# A minibinder against a Fic family protein, side chain by side chain

The starting design was a 75-residue minibinder that rested two helices against a Fic family protein from Bacillota.

Target sequence: MNPFKKAIKESQDYYENFITRSVHSSNKIEGNTLSYAETYAIIFNDNSFSLSDVKPREIYEAINLKYALQESLKQQDNEINPSLIVKLNEIINKNIKDTSGYRKIPVFIRGADFVPPEAKYVSNMVMEQLYFYNHSTLPLLERIADFHIQFEHIHPFEDGNGRTGRLLINHELIRNNEIPIVIPDNKRAEYFEYLQNYDVKGLAHMIEELQKVEKEKMNLYVKEIVSEDIDKSIEEDFEDRDI

Starting binder: MKITEKEIKLLIELFKELQGDQGEAYAERFESKVDELKKNGGDVTDFIKNQLILNYFRFKKKDKEFKKIAEKHIL

Computed backbone of the complex, before any changes:
Amino acid sequence: MNPFKKAIKESQDYYENFITRSVHSSNKIEGNTLSYAETYAIIFNDNSFSLSDVKPREIYEAINLKYALQESLKQQDNEINPSLIVKLNEIINKNIKDTSGYRKIPVFIRGADFVPPEAKYVSNMVMEQLYFYNHSTLPLLERIADFHIQFEHIHPFEDGNGRTGRLLINHELIRNNEIPIVIPDNKRAEYFEYLQNYDVKGLAHMIEELQKVEKEKMNLYVKEIVSEDIDKSIEEDFEDRDI
Amino acid sequence: MKITEKEIKLLIELFKELQGDQGEAYAERFESKVDELKKNGGDVTDFIKNQLILNYFRFKKKDKEFKKIAEKHIL
Repeated sequence: MNPFKKAIKESQDYYENFITRSVHSSNKIEGNTLSYAETYAIIFNDNSFSLSDVKPREIYEAINLKYALQESLKQQDNEINPSLIVKLNEIINKNIKDTSGYRKIPVFIRGADFVPPEAKYVSNMVMEQLYFYNHSTLPLLERIADFHIQFEHIHPFEDGNGRTGRLLINHELIRNNEIPIVIPDNKRAEYFEYLQNYDVKGLAHMIEELQKVEKEKMNLYVKEIVSEDIDKSIEEDFEDRDI
Repeated sequence: MKITEKEIKLLIELFKELQGDQGEAYAERFESKVDELKKNGGDVTDFIKNQLILNYFRFKKKDKEFKKIAEKHIL
């Protein structure tokens, strides 16, 4: 069993912590202004926090991204396919601007140096990048990074591309028996530079470093399980770093 | 501006090299799509321009010839 899936089954506290950090950070990268505490209260129905100043759109953004993350976990044994990609984006946009399928209009990404392709090519381009991803002999993290950058350059949807793409990173990490990540807001500028410059190795390295961070957090919640599932040779590899 | 046959042939070889271990498969699909568009009266230049847009940031620092062709057609 994937160590992360085992950890979230055996520790509700880790599950809630991971989901809250994932939802909070990914939405904040996209401009959502909720605090961590507000995000937790919204997605786990904790009435001990005041939400009187929270915009309704941001409540939906938090709830939707939690459900989209849960959907990706339910499908973690499935390869990325267009149905999964579209489903995740539909959930992300629910009750904000309900959409179905890939965009049919041109899009412009404010602040981005790249220009997305015409809408009529999106479906074929996504399929081509899935073929490339599935048949590449490059290291897994580079394959994931390359696909993520290309996905964001294709920009298949009118909204929610970043959040959708970041869920797909974790979907592939988990499916390949790797530890998922949370990209923190304080790495937002670095993350966007990798996207803008098509820096596959830079993003792959960021993913690898964030996996180490996530493993440390998971160990705090489920120390015995992580130690038993990751034998001493795996722990030594992380301590030695790098390979 | 129209993509020339010389440019199409050059792009086929460039994609073969620049797409790495997937290069042969990519070049074959690219050429097949171009041929399909020619046979069906489709817009080959528009298709290729969008492929150049998608790959510009991926390859502009890796190959000067690709960068030159791409900038000629996407600007």

All structures and effects on binding described here were computed, not measured.

Binder helix 3 supplied most of the interface. Its D46, F47 and N50 gathered around target Y121, L54 and F57 lay against the surface around target H153, and R58 paired with target D146. Helix 2 and the preceding loop met the target between Y131 and T137. Each trial made one or more swaps in the binder and was compared with the reference, the best design up to that point.

## Helix 2 and the target surface near Y131

Trial 1 introduced Y26->L, and the predicted complex was much weaker. Binder Y26 had only grazed target E128, yet the leucine variant could not be placed reliably on the target. The ring may have supported helix 2, but its slight contact did not explain so large a loss.

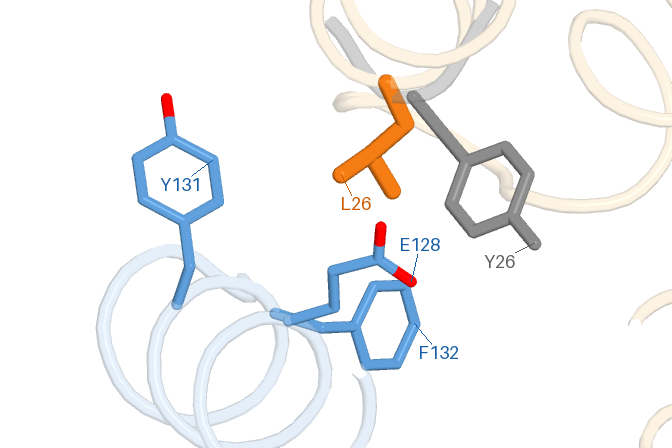
Y26->L overlaid on the reference pose near target E128, Y131 and F132, with the old side chain gray, the new one orange and target residues blue. Only one of the repeated predictions is pictured each time, with dashes for its possible hydrogen bonds; the description keeps to bonds found in a majority of the models.

In trial 2, our model estimated that A25->E greatly diminished binding. The alanine had sat just within reach of target Y131, and the variant had no dependable pose. A longer, charged side chain may have been hard to accommodate among the neighbors it had in this design.

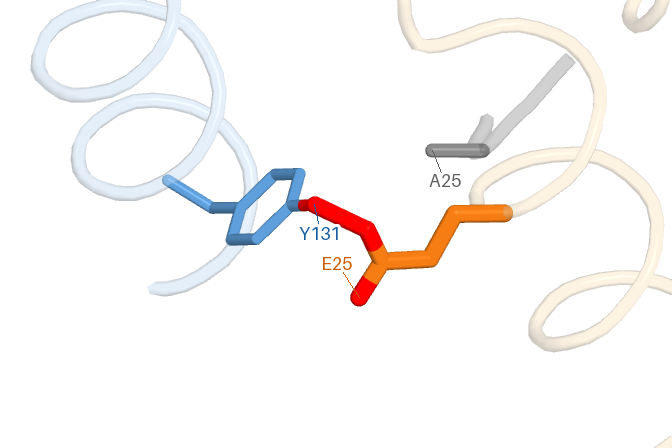
A25->E beside target Y131.

## Along helix 3

The pair L54->H and F57->H, in trial 3, was a large predicted loss for binding. Binder L54 had nestled against target M125, Q150, H153 and I154, and F57 against D113, F114 and H153. Polar histidines plausibly suited this partly hydrophobic surface poorly, although the two effects could not be separated.

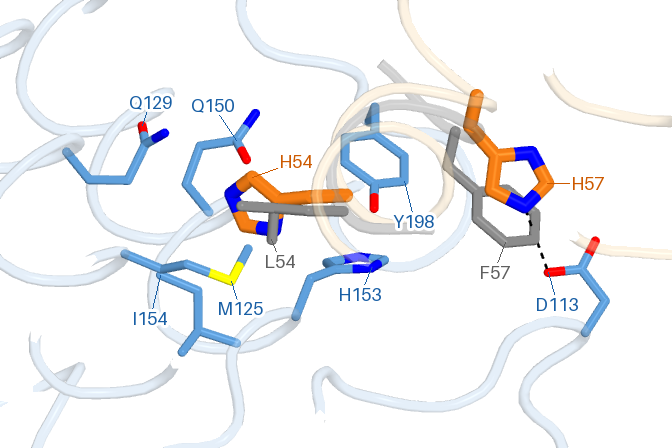
L54->H and F57->H with target D113, M125, H153 and I154.

Once K49->R was made in trial 4, the modelled interaction was badly undermined. Binder K49 had no consistent partner on the target, and arginine kept its positive charge, so the contacts offered no explanation.

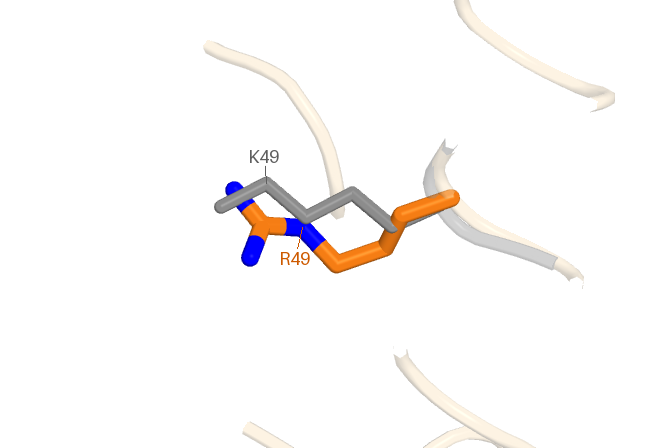
K49->R overlaid on the reference pose, with no target residue near enough to draw.

## Polar contacts near target H135 and K120

When Q22->N was introduced in trial 5, the complex was predicted to be far weaker. Binder Q22 had leaned on target F132 and hydrogen-bonded to the backbone of H135. Asparagine carries the same amide on a chain one carbon shorter, which suggested that reach mattered here.

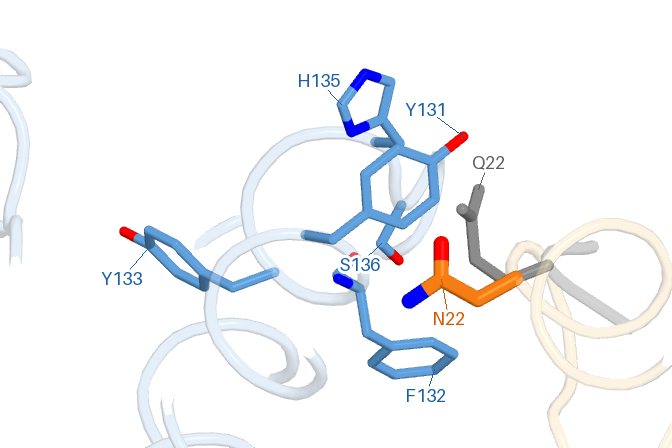
Q22->N overlaid on the reference pose near target F132, H135 and S136.

For trial 6, the model estimated that D21->N with D46->R sharply reduced binding. Binder D21 had hydrogen-bonded to target T137, while D46 had formed a salt bridge with target K120 and a hydrogen bond with Y121. Arginine might have suited the nearby target E118, but it would also have faced K120 with a like charge. Either swap could have caused the loss.

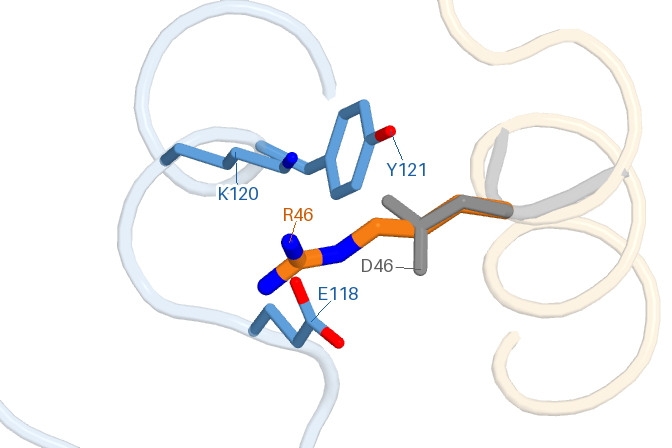
D46->R overlaid on the reference pose among target E118, K120 and Y121.

## The target's P117 loop and the surfaces around it

In trial 7, I53->T was a heavy loss for computed binding. Binder I53 had lightly brushed target V115, P116 and P117. Those side chains are nonpolar, so a smaller residue bearing a hydroxyl may have covered them less well.

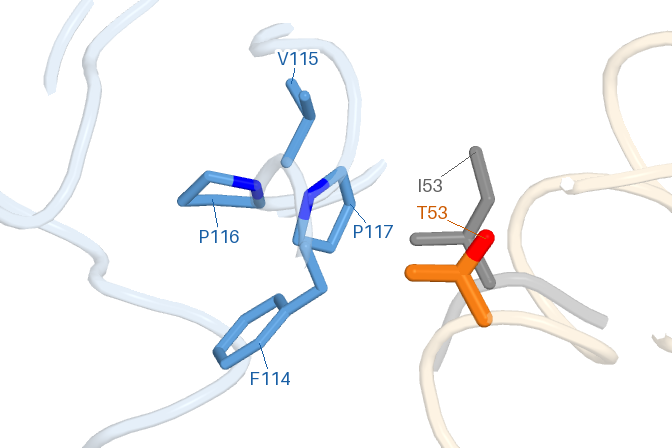
I53->T beside target F114, V115, P116 and P117.

Once R29->Y, K33->Q and R58->L were made in trial 8, the predicted interaction was severely weakened. Binder R29 had rested on target Y131, and K33 had scarcely reached target N124. R58 had made a salt bridge with target D146 and a hydrogen bond with Y198. Leucine can form neither, making it a reasonable suspect, though it was never tested alone.

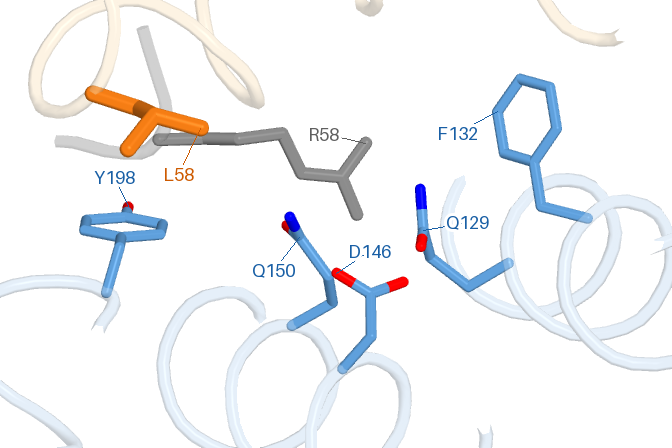
R58->L with target D146, Q150 and Y198.

When trial 9 introduced I53->L and F57->E, the modelled complex was much weaker. The first swap reshaped a hydrophobic side chain beside the target's prolines. The second removed the ring that had met target F114 and H153 and put a negative charge near D113. Lost packing and repulsion were both plausible, but no trustworthy pose emerged to show either.

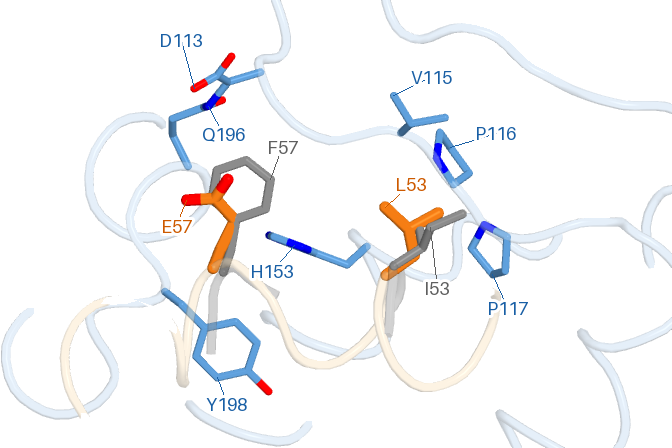
F57->E and I53->L overlaid on the reference pose near target D113, P116, P117 and H153.

In trial 10, our model estimated that D46->V strongly diminished binding. Valine removed a negative charge close to target E118, but gave up the salt bridge to K120 and the hydrogen bond to Y121. This lone swap suggested that those bonds outweighed the repulsion, although valine's poor fit to helices could also have contributed.

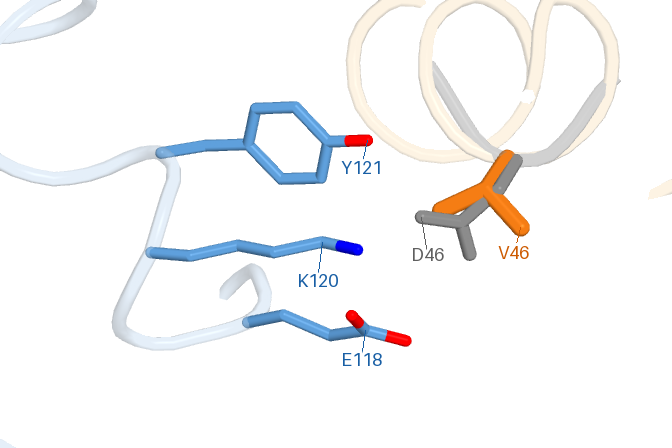
D46->V overlaid on the reference pose beside target E118, K120 and Y121.

Trial 11 combined D21->N, Q22->A and I53->Y, a large loss for predicted binding. Asparagine neutralized the binder's partner for target T137, alanine removed the amide that had reached target H135, and tyrosine added bulk beside target P116 and P117. The variant found no convincing placement, and the blame could not be divided.

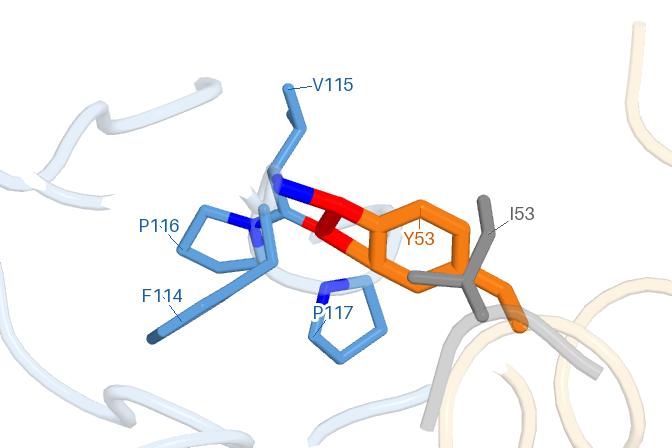
I53->Y next to target F114, V115, P116 and P117.

## Helix 3 against target H153 and its neighbors

Once F57->Y was made in trial 12, the predicted interaction was greatly strengthened. Tyrosine kept phenylalanine's packing against target D113, F114 and H153 and added a hydrogen bond to the backbone of D113. The two side chains differ only by a hydroxyl, so the gain probably came from adding a polar bond while preserving the ring's fit. This variant replaced the starting design as the reference.

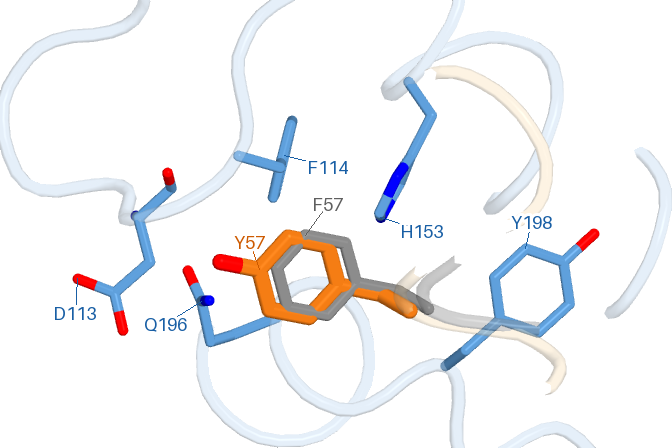
F57->Y with target D113, F114 and H153.

When D21->N, D46->N and L54->F were introduced in trial 13, the computed complex was far weaker than the new reference. Asparagine at binder position 46 could not keep the salt bridge to target K120, and phenylalanine may have crowded the space by target M125, H153 and I154. D21->N had appeared only alongside other swaps, so its own effect remained unknown.

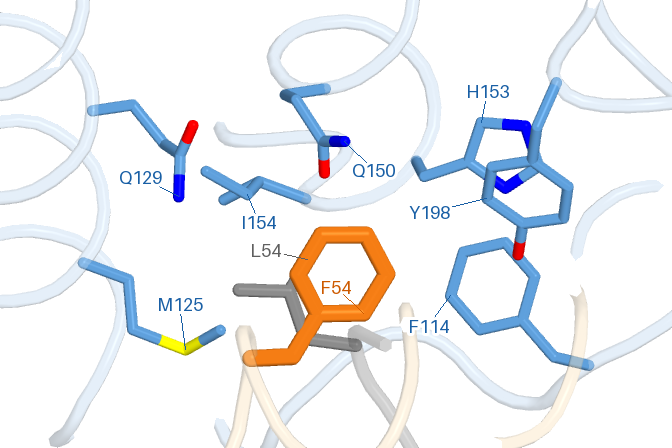
L54->F among target M125, Q150, H153 and I154.

For trial 14, the model estimated that K39->E with R58->K boosted binding. Binder position 39 had no lasting target contact before or after. Lysine at 58 kept the salt bridge to target D146 and the packing against Y198.

Nearby, binder I53 gained packing against target F114 and P116, and L54 against P117, while N50 lost its packing with P117 and Y57 with D113. Helix 3 may have settled differently, or the change in overall charge may have helped, but neither swap could be credited alone. Both joined Y57 in the reference.

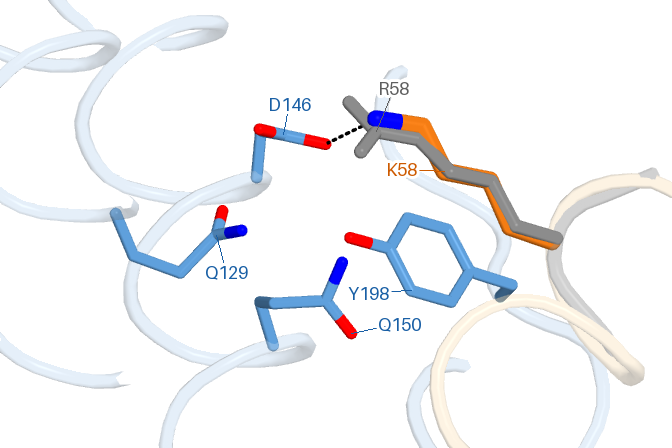
R58->K near target Q129, D146, Q150 and Y198.

The set D46->E, N50->S and I53->R, in trial 15, was a major loss for modelled binding. Glutamate kept the charge facing target K120 but lengthened its reach. Serine was perhaps too short to replace N50, which had hydrogen-bonded to the backbone of target E118 and lain against Y121. Arginine put a charge where I53 had covered target F114, P116 and P117. Any of these could have unsettled the interface.

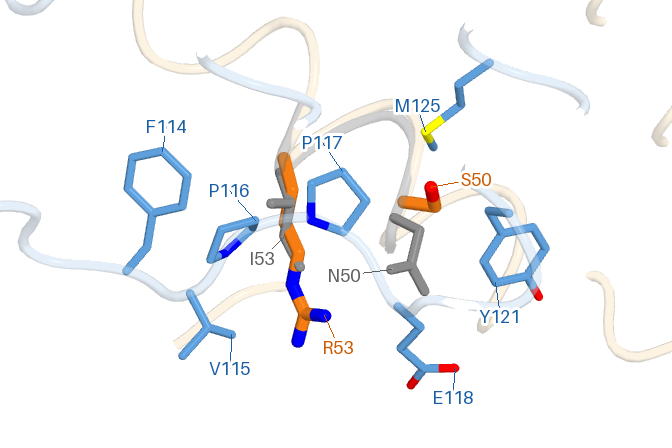
I53->R and N50->S overlaid on the reference pose near target F114, P116, P117, E118 and Y121.

## Both helices around target E128

Once A25->E, R29->F and Q51->K were made in trial 16, the predicted interaction was strengthened. Binder A25 had only skimmed target F132, whereas E25 hydrogen-bonded to Y131 and lay against both rings. In the reference, R29 had contacted target F132 and formed a salt bridge with E128. F29 instead packed against E128, Y131 and F132, while K51 supplied a salt bridge to E128, which Q51 had hardly reached. Elsewhere, binder Q22 gained a hydrogen bond to the backbone of target F132, and D21 lost one to the backbone of T137.

All three swaps were carried forward. A25->E had fared very badly alone in trial 2, so its effect apparently depended on its surroundings. The swaps at 29 and 51, or those adopted earlier, may have made it acceptable.

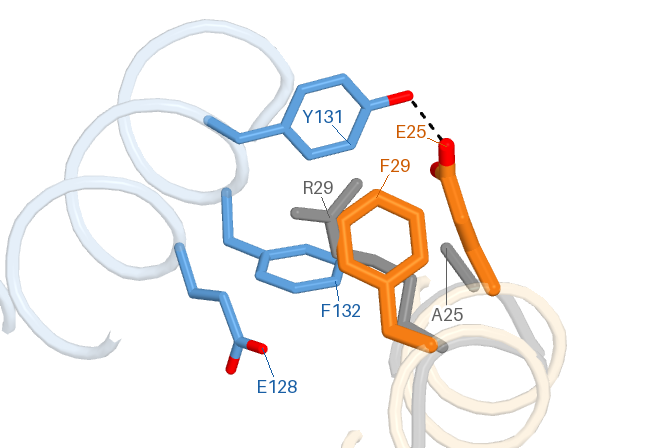
R29->F and A25->E with target E128, Y131 and F132.

When K51->V, L54->W and K61->N were introduced in trial 17, the predicted complex was much weaker, and the reference stood. Valine could not maintain the salt bridge to target E128, and tryptophan may have been too large for leucine's place against target M125, H153 and I154. Binder K61 had made only a glancing contact with target N197. The individual costs were unresolved.

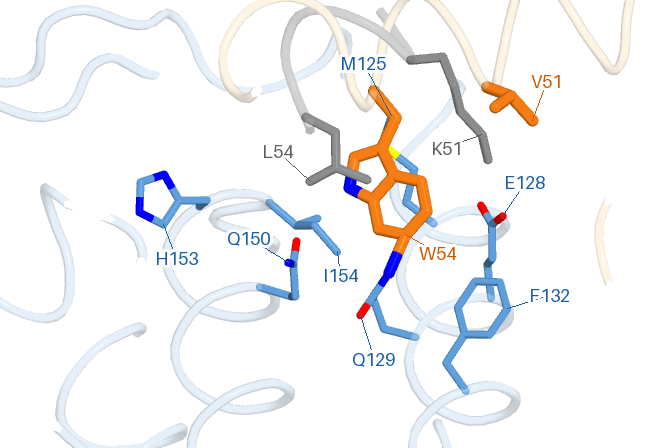
L54->W and K51->V near target M125, E128, H153 and I154.

## The interface as a whole

The best design came from trial 16 and was predicted to bind far better than the start, with a confidently modelled interface. It carried A25->E, R29->F, K39->E, Q51->K, F57->Y and R58->K.

Final binder: MKITEKEIKLLIELFKELQGDQGEEYAEFFESKVDELKENGGDVTDFIKNKLILNYYKFKKKDKEFKKIAEKHIL

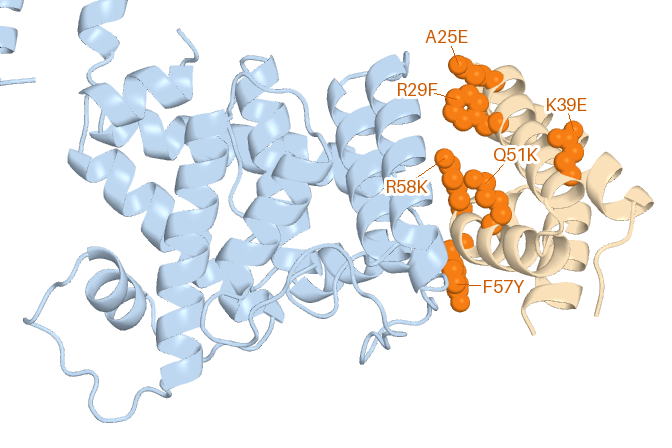
The final complex, with the target pale blue, the binder pale orange and side chains that differ from the start shown as orange spheres.

On binder helix 3, the predictions favored tyrosine at 57, the only swap shown to help by itself, with its ring against target F114 and H153 and a hydrogen bond to the D113 backbone. They favored medium-sized hydrophobic residues nearby, isoleucine at 53 and leucine at 54. Around these sat complementary charges: binder D46 for target K120, K51 for E128, and K58 for D146. Binder F47 and N50 completed the contacts around target Y121.

On helix 2, the predictions favored covering target Y131 and F132 with aromatic Y26 and F29, accompanied by E25 in the final combination. Binder Q22 reached the target backbone, and D21 in the adjoining loop bonded to target T137.

The predictions disfavored shortening binder Q22, trading Y26 for leucine, putting threonine at 53 or valine at 46, and, for unclear reasons, arginine at 49. Every variant with a ring at 54, or with histidine or glutamate at 57, also fared poorly, though those warnings rested on combined swaps.